Student: The starting design is a nanobody against UPF0102 protein C7460_103113, from Cytophagales.

The target sequence is: MVDTKNKGKYGEDLAVSYLRRKGFEIIERNYRHRRGEIDLIGLWDNTILVFFEVKLRKDTNYGDPETFVSRRQIKQIIDTAEEYIYGINWHKDIRFDIIAIGNGQIEHIEDAFY

The starting nanobody is: EVQLLESGGGEVQPGGSLRLSCAASGFTFSDYAMSWYRQAPGKQREWVSTILRSGSTYYAESVKGRFTISRDNAKNTLYLQMSSLRAEDTAVYYCAKPKGILSSRYEEDVGYWGQGTLVTVKP

In silico complex, binder last:
Amino acid sequence: MVDTKNKGKYGEDLAVSYLRRKGFEIIERNYRHRRGEIDLIGLWDNTILVFFEVKLRKDTNYGDPETFVSRRQIKQIIDTAEEYIYGINWHKDIRFDIIAIGNGQIEHIEDAFY
Amino acid sequence: EVQLLESGGGEVQPGGSLRLSCAASGFTFSDYAMSWYRQAPGKQREWVSTILRSGSTYYAESVKGRFTISRDNAKNTLYLQMSSLRAEDTAVYYCAKPKGILSSRYEEDVGYWGQGTLVTVKP
């Protein structure tokens, strides 16, 4: 079986490069708190704190954010983000995005959930 | 209707201890971070402590090591155990629930307040 951790790092590297070209400052990778993890955390113009979930697509259809991230995973991401927000005392805007990578394409789904 | 009812305030000597309680109703208590704030006479209301849904706890520097926040989700109750009390801890203490699922250390993100309970630490 293919090592999903190695594929995940490759996907994250692509996402970081893509997001930096769009103007994001990536400030955290693989942030963990207890059982939760956030793939990437970035800043837009130092005014929006954005939490990114990076998903590797194979032959899946494009769809709503629910197709990429389960309700359980969304809850874990939100709980972990709250820990981060408290840790850095962030008060400005926040957003949750998905970076979907596959078939030579990167799709950035802004404000993807909650 | 969201309701938050604080109790446990009173007079105490310096170095003493008190335990505050906040009975919550009208919402799913376990789905929210919960906070304590306080307001000393003539001062702005200030953040004291927060306990997150995960159980992680955060404290203002002025109370760290002396106060312990906890929650009992089965009883829908938030607690603040205060020890080594000082005159500057004299204030009305408020239970606070955030507007939304995400919370912060800032009063602007509070959606609901209790009526408050007075803690007086004698000089």
């Amino acid at each position: 079986m293919v090592d999903t951790k190695n594929k995940g790092k490759y996907g994250e590297d692509l996402a970081v490069s893509y997001l930096r070209r769009k103007g994001f400052e990536i400030i955290e990778r693989n942030y963990r708190h207890r059982r939760g993890e956030i793939d990437l955390i970035g800043l837009w113009d130092n005014t929006i704190l954005v939490f990114f979930e990076v998903k590797l697509r194979k032959d899946t259809n494009y769809g709503d954010p629910e197709t990429f991230v389960s309700r359980r995973q969304i809850k874990q991401i939100i709980d972990t983000a709250e820990e981060y927000i408290y840790g850095i005392n962030w008060h400005k805007d926040i957003r949750f995005d998905i970076i979907a990578i596959g078939n030579g394409q990167i799709e950035h789904i802004e404000d993807a959930f909650y | 209707e969201v309701q938050l009812l604080e109790s446990g305030g009173g007079e105490v000597q310096p170095g003493g201890s008190l335990r505050l309680s906040c009975a919550a109703s009208g919402f799913t208590f376990s789905d929210y971070a919960m906070s304590w704030y306080r307001q000393a006479p003539g001062k702005q209301r200030e953040w004291v402590s927060t306990i997150l849904r995960s159980g992680s706890t955060y404290y203002a520097e002025s109370v760290k090591g002396r106060f312990t926040i906890s929650r009992d989700n089965a009883k829908n109750t938030l607690y603040l155990q205060m020890s080594s009390l000082r005159a500057e801890d004299t204030a009305v203490y408020y239970c606070a629930k955030p507007k939304g699922i995400l919370s912060s250390r800032y009063e602007e993100d509070v959606g609901y307040w209790g009526q408050g309970t007075l803690v007086t630490v004698k000089p």

How does it sit on the target?

Tutor: The complexes are all computed models, so every binding outcome is a prediction rather than a measurement. Numbering runs sequentially along each chain, with no antibody scheme.

The nanobody lies against a target helix bearing Glu82, Glu83 and Tyr86. In CDR2, Ser54, Ser56 and Tyr58 hydrogen-bond to target Glu83, Arg53 forms a salt bridge with target Asp79, and Thr50 and Leu52 rest against target Tyr86. In CDR3, Ile101 and Leu102 cover a hydrophobic patch around target Ile78, while Ser103 through Tyr106 run past target Tyr86 toward the loop holding Asn89 and His91. This design is our initial reference, the best so far, on which each replacement is made and judged.

Student: What does R105I in CDR3 do?

Tutor: Predicted affinity decreases sharply. Arg105 hydrogen-bonds to the backbone of target Tyr86 and lies against that residue and Asn89. With isoleucine, the nanobody has no reliable placement. Its side chain cannot make that bond, and its branching near the backbone may fit poorly here.

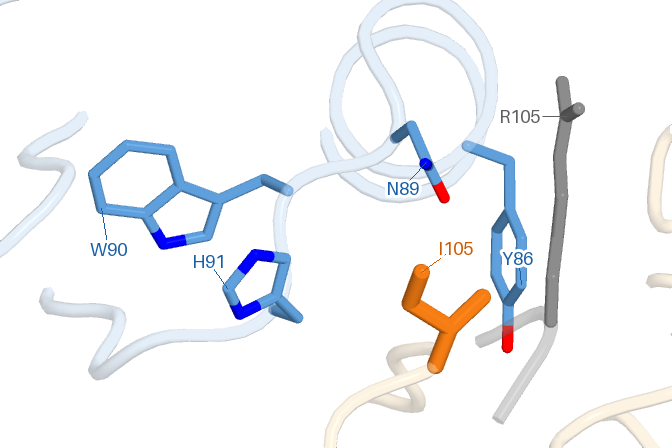
R105I is shown with the old side chain in gray, the new one in orange, and target Tyr86, Asn89, Trp90 and His91 in blue. In every panel, a dashed line is a polar contact in that particular model; the discussion ignores those that don't recur across predictions.

Student: And S103F, in the same loop?

Tutor: It brings a large decrease in predicted affinity. Ser103 hydrogen-bonds to target Glu82 and Tyr86, and a backbone bond also links it to Glu82. The phenylalanine design yields no trustworthy complex, plausibly because a bulky ring replaces a small hydroxyl right against the helix.

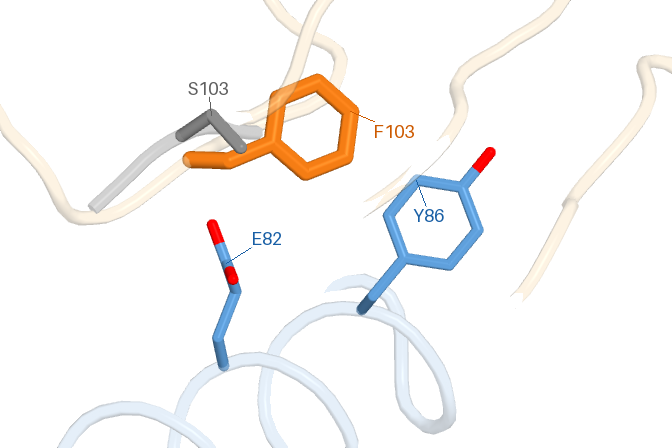
S103F is shown beside target Glu82 and Tyr86.

Student: How does S56E in CDR2 fare?

Tutor: Predicted affinity decreases greatly. Ser56 hydrogen-bonds to target His33 and Glu83, whereas glutamate leaves the binding arrangement uncertain. A longer, negative side chain would probably repel the Glu83 carboxylate that serine pairs with.

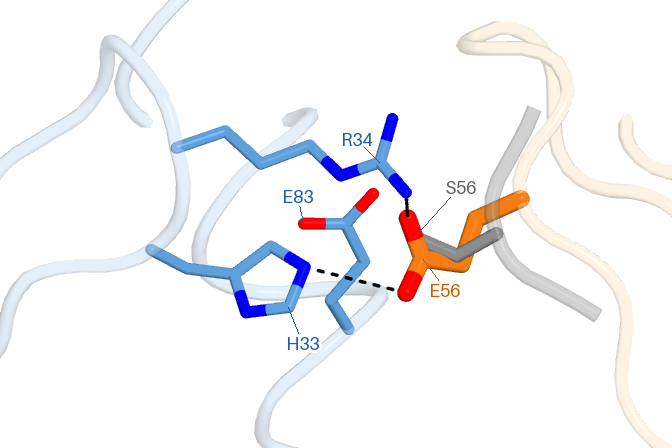
S56E appears with target His33, Arg34 and Glu83.

Student: What about R105P?

Tutor: Predicted affinity increases greatly, and this design becomes the reference. Proline gives up arginine's bond to the target Tyr86 backbone but still touches Tyr86 and Asn89, and it adds packing against Trp90 and His91 and a backbone hydrogen bond to His91. Elsewhere, binder Tyr58 reaches target Gly87, binder Tyr106 reaches target Lys92, and binder Arg53 is no longer near the like charge of target Lys75. Binder Ser103 loses its side-chain bond to target Glu82. Proline restricts the backbone, so it may hold CDR3 in a shape that matches the target loop.

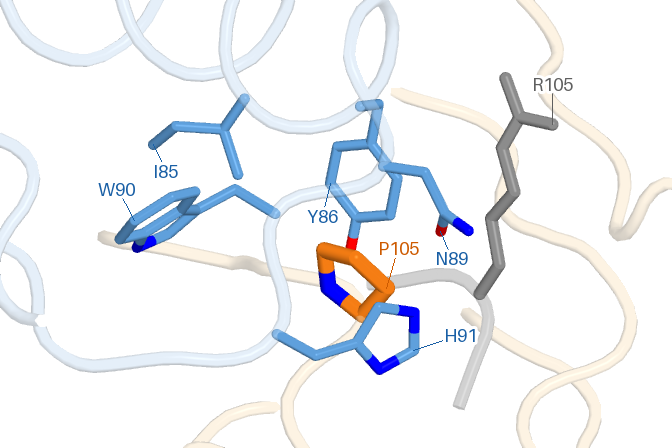
R105P is drawn among target Ile85, Tyr86, Asn89, Trp90 and His91.

Student: What follows from D109L, further along CDR3?

Tutor: Predicted affinity increases, so the reference now carries R105P and D109L. Aspartate and leucine both only graze target Ile94. Binder Tyr106 gains contact with target Asp93, while Pro105 loses its contact with target Trp90. Removing a negative charge in the neighborhood of Asp93 might help, but the contacts do not really explain the gain.

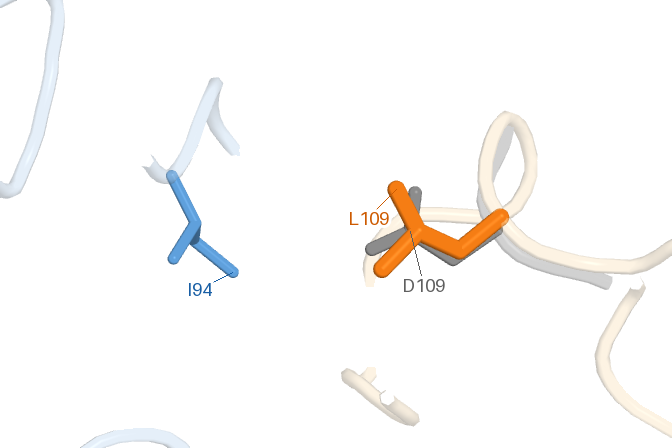
D109L is shown with target Ile94.

Student: What happens with S103K?

Tutor: There is a steep decrease in predicted affinity. The reference serine bonds to target Tyr86, nestles against it, and keeps the backbone bond to Glu82. Lysine could in principle pair with that glutamate, yet no dependable complex emerges. As with phenylalanine, I suspect too little room.

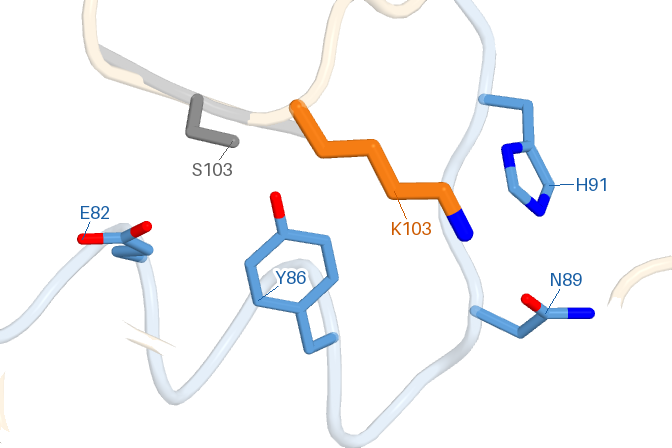
S103K appears alongside target Glu82, Tyr86, Asn89 and His91.

Student: And P105A?

Tutor: Predicted affinity decreases markedly. In the reference, Pro105 sits against target Tyr86 and His91, and the alanine design cannot be placed with confidence. Since isoleucine also fares badly, being nonpolar seems insufficient. Proline's ring shape and backbone constraint are the likelier assets.

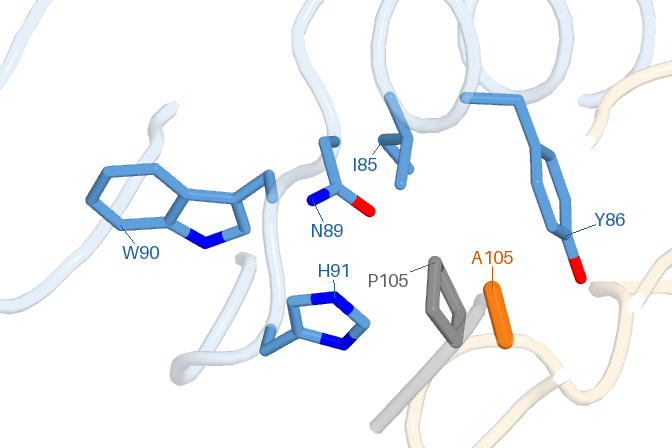
P105A is shown with target Ile85, Tyr86, Asn89, Trp90 and His91.

Student: Back in CDR2, what does Y58R do?

Tutor: It decreases predicted affinity by a wide margin. Tyr58 hydrogen-bonds to target Glu83 and packs against both Glu83 and Tyr86. Arginine offers a complementary charge, but the model finds no convincing fit. A flexible, charged chain probably cannot substitute for the flat ring's packing.

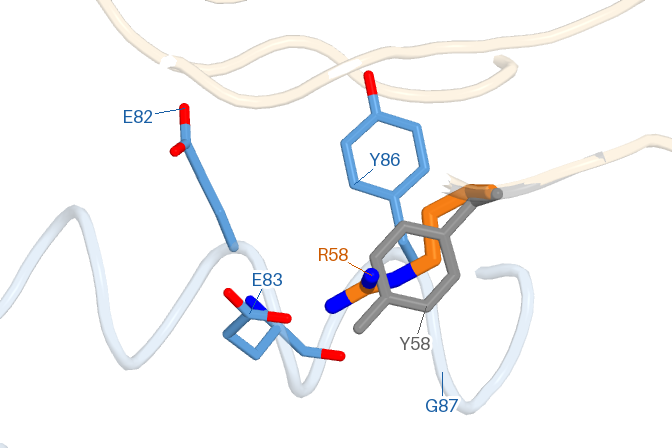
Y58R, laid onto the earlier design's pose, is shown with target Glu82, Glu83, Tyr86 and Gly87.

Student: How does L102N in CDR3 compare with the reference?

Tutor: Predicted affinity decreases substantially. Leu102 contacts target Ile78, Ile94 and Phe96, a hydrophobic patch spanning helix and strand. Asparagine keeps only Phe96. Binder Ile101 gains contact with target Tyr114, and Ser103 recovers its side-chain bond to target Glu82, but these do not compensate. The likely cost is putting a polar amide where leucine covers nonpolar surface.

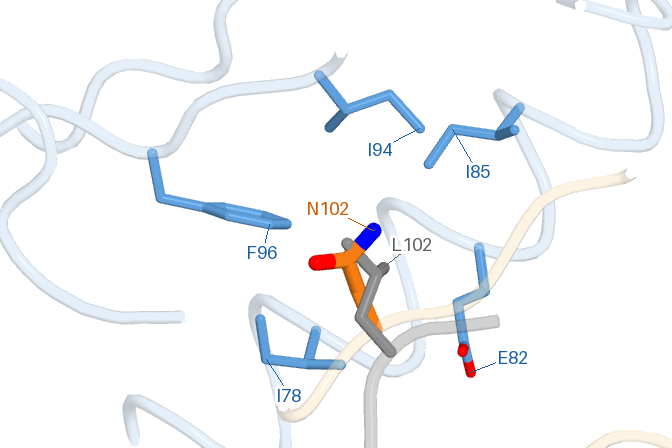
L102N is drawn with target Ile78, Glu82, Ile85, Ile94 and Phe96.

Student: What if P105R restores the original arginine?

Tutor: Predicted affinity decreases heavily. Proline's packing against target Tyr86 and His91 gives way to an unresolved complex, although arginine does have defined contacts in the starting design. The direction agrees with R105P and supports a specific preference for proline.

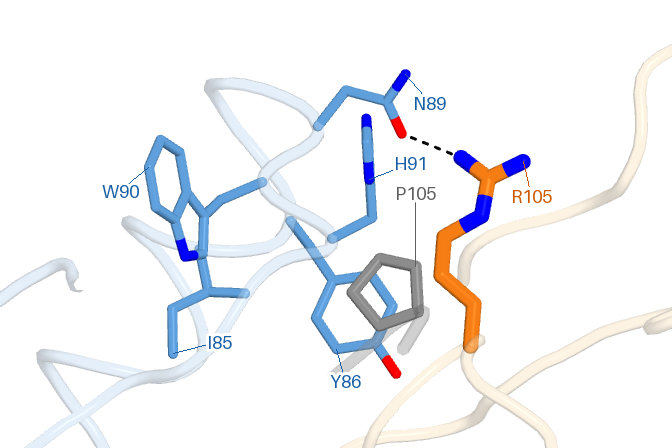
P105R appears among target Ile85, Tyr86, Asn89, Trp90 and His91.

Student: What comes of R53K in CDR2?

Tutor: Predicted affinity is essentially unchanged, and the reference keeps arginine. Arg53 forms a salt bridge with target Asp79, while lysine bridges to both Asp79 and Glu82. Binder framework residue Trp47 also meets target His91, and Ser103 regains its side-chain bond to target Glu82. Either positive residue seems to suit this acidic stretch, and extra contacts need not bring a net benefit.

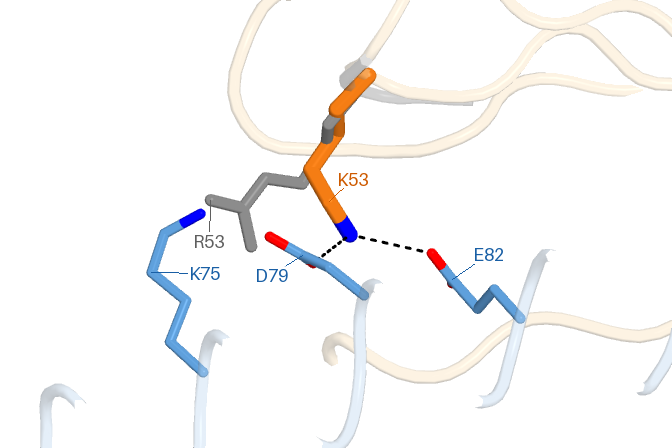
R53K is shown near target Lys75, Asp79 and Glu82.

Student: And the replacement S103Y?

Tutor: A large decrease in predicted affinity follows. Serine is tied to target Glu82 through the backbone and to Tyr86 through its hydroxyl, whereas the tyrosine design has no credible docking. Tyrosine has a hydroxyl too, but at the far end of a ring. Phenylalanine, lysine and tyrosine differ chemically and are all much larger than serine, which points to a size limit.

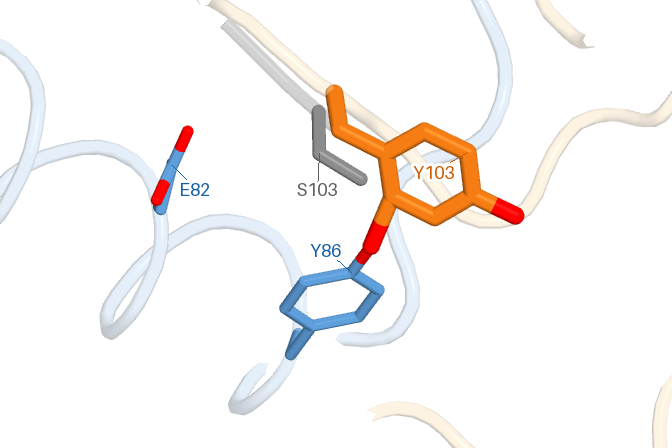
S103Y is drawn beside target Glu82 and Tyr86.

Student: What does Y58F do?

Tutor: Predicted affinity stays about level, so Tyr58 remains in the reference. Phenylalanine loses the hydrogen bond to target Glu83 but preserves the packing against Glu83 and Tyr86, and binder Leu102 picks up target Tyr114. Together with Y58R, this suggests that the ring matters more than its hydroxyl.

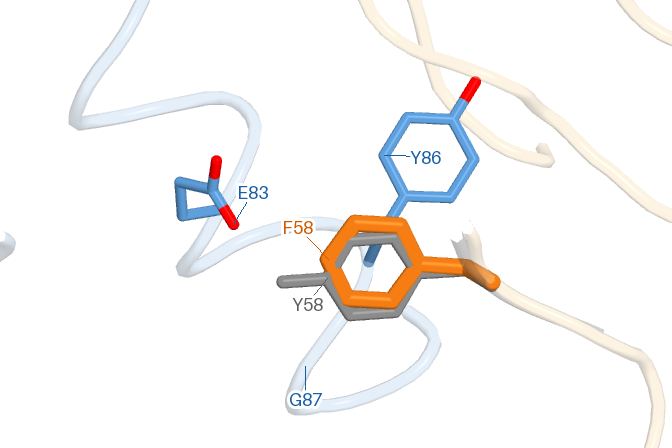
Y58F appears with target Glu83, Tyr86 and Gly87.

Student: How about S104Y in CDR3?

Tutor: Predicted affinity decreases severely. Ser104 has a backbone hydrogen bond to target Tyr86, and with tyrosine the nanobody's position becomes uncertain. A backbone contact can still depend on its side chain: a large ring may crowd the target or bend the loop out of register.

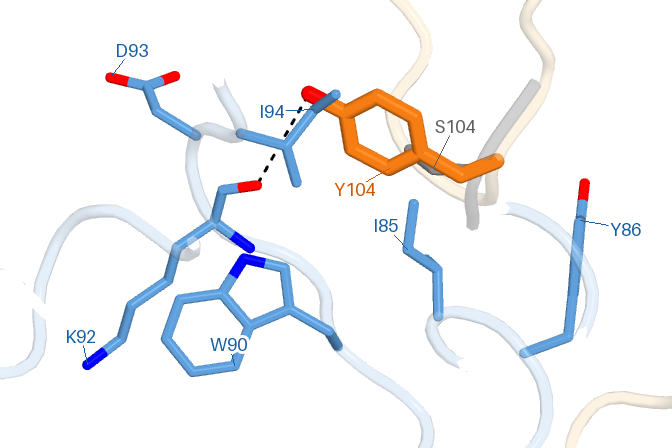
S104Y is shown with target Ile85, Tyr86, Trp90, Lys92, Asp93 and Ile94.

Student: What is the outcome for Y106N?

Tutor: Predicted affinity increases, and Y106N joins R105P and D109L in the reference. Tyr106 in CDR3 lies across target His91, Lys92 and Asp93. Asparagine touches only His91 but adds a hydrogen bond to its backbone. Binder Ser103 regains its side-chain bond to target Glu82 and Pro105 meets target Trp90 again, though binder Glu108 now approaches the like-charged target Asp93. A compact, well-aimed amide may let the two loops settle together better than a broad ring does.

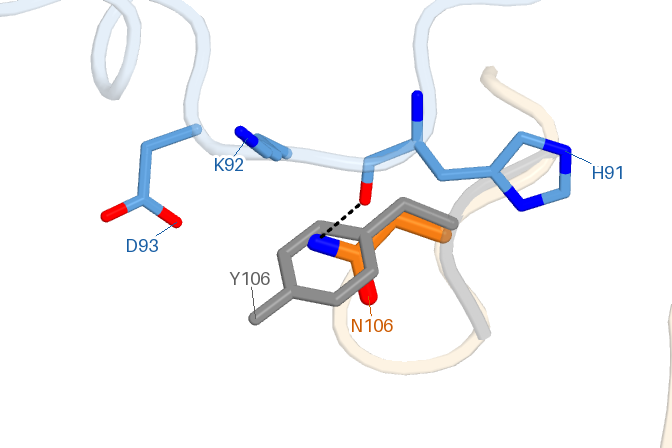
Y106N is drawn with target His91, Lys92 and Asp93.

Student: And N106D at that position?

Tutor: Predicted affinity holds roughly steady, and the reference retains asparagine. Aspartate still rests on target His91 but loses the bond to its backbone and sits near the negative Asp93. Meanwhile, binder Glu108 is no longer close to that target residue, so one repulsion may be traded for another. The tie also suggests that compact size matters more here than asparagine's hydrogen bond.

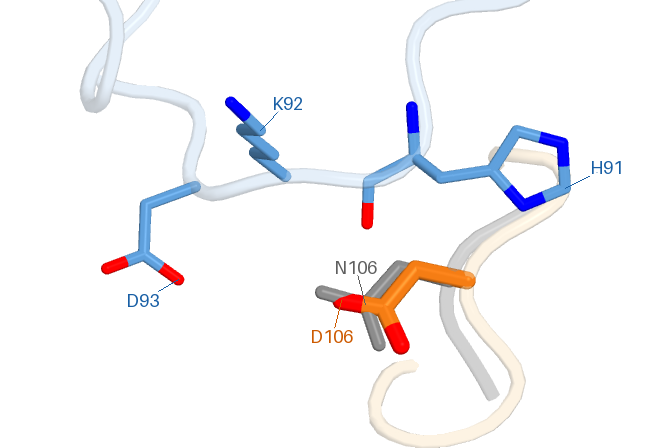
N106D appears beside target His91, Lys92 and Asp93.

Student: What does T50F in CDR2 give?

Tutor: Predicted affinity decreases strongly. Thr50 hydrogen-bonds to target Tyr86 and packs against it, while the phenylalanine design lacks a well-defined binding mode. The replacement removes the hydroxyl and probably intrudes on the space Tyr86 occupies.

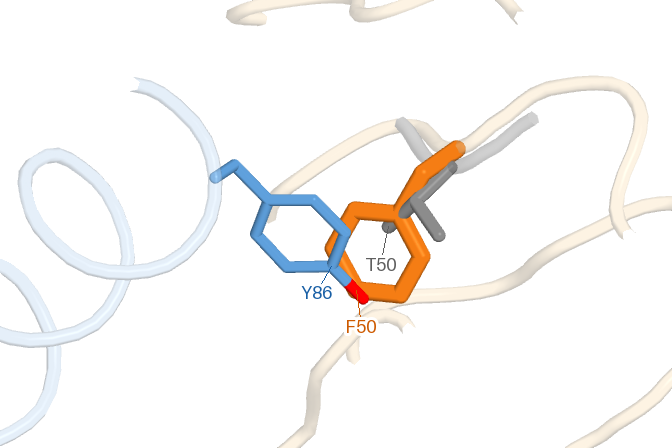
T50F is shown next to target Tyr86.

Student: Which design is best overall?

Tutor: It is the one carrying R105P, Y106N and D109L. Its predicted affinity increases greatly over the start, and its interface is modeled with confidence.

Its sequence is: EVQLLESGGGEVQPGGSLRLSCAASGFTFSDYAMSWYRQAPGKQREWVSTILRSGSTYYAESVKGRFTISRDNAKNTLYLQMSSLRAEDTAVYYCAKPKGILSSPNEELVGYWGQGTLVTVKP

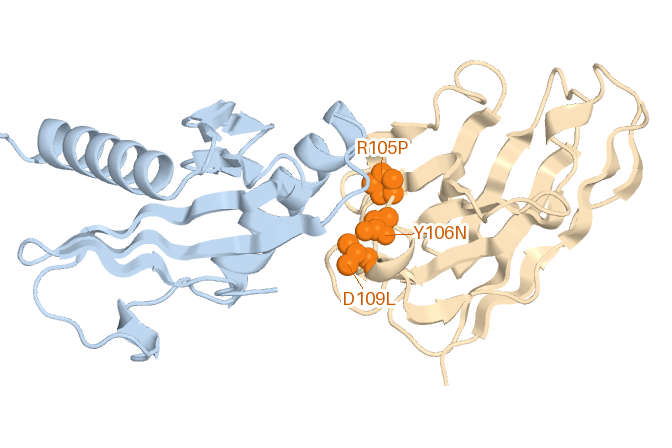
The whole final complex shows the target in pale blue and the binder in pale orange, with side chains that differ from the start as orange spheres.

Student: So what does this target want from a binder?

Tutor: The predictions favor a close fit around target Tyr86, with small hydroxyl-bearing residues at binder positions 50, 103 and 104, an aromatic ring at 58, and proline at 105, which also meets target Trp90 and His91. Along the acidic helix, they favor a neutral hydrogen-bond donor such as binder Ser56 facing target Glu83, and arginine or lysine at 53 facing target Asp79. The patch at target Ile78 and Phe96 suits a hydrophobic residue such as binder Leu102. A compact asparagine or aspartate suits binder position 106, and leucine is preferred to aspartate at 109 for less clear reasons.

In the binder, the predictions argue against bulk at 50, 103 or 104, a negative charge at 56, a polar residue at 102, and giving up the ring at 58 or the proline at 105. Even near the target's glutamates, they do not favor adding positive charge at the expense of shape.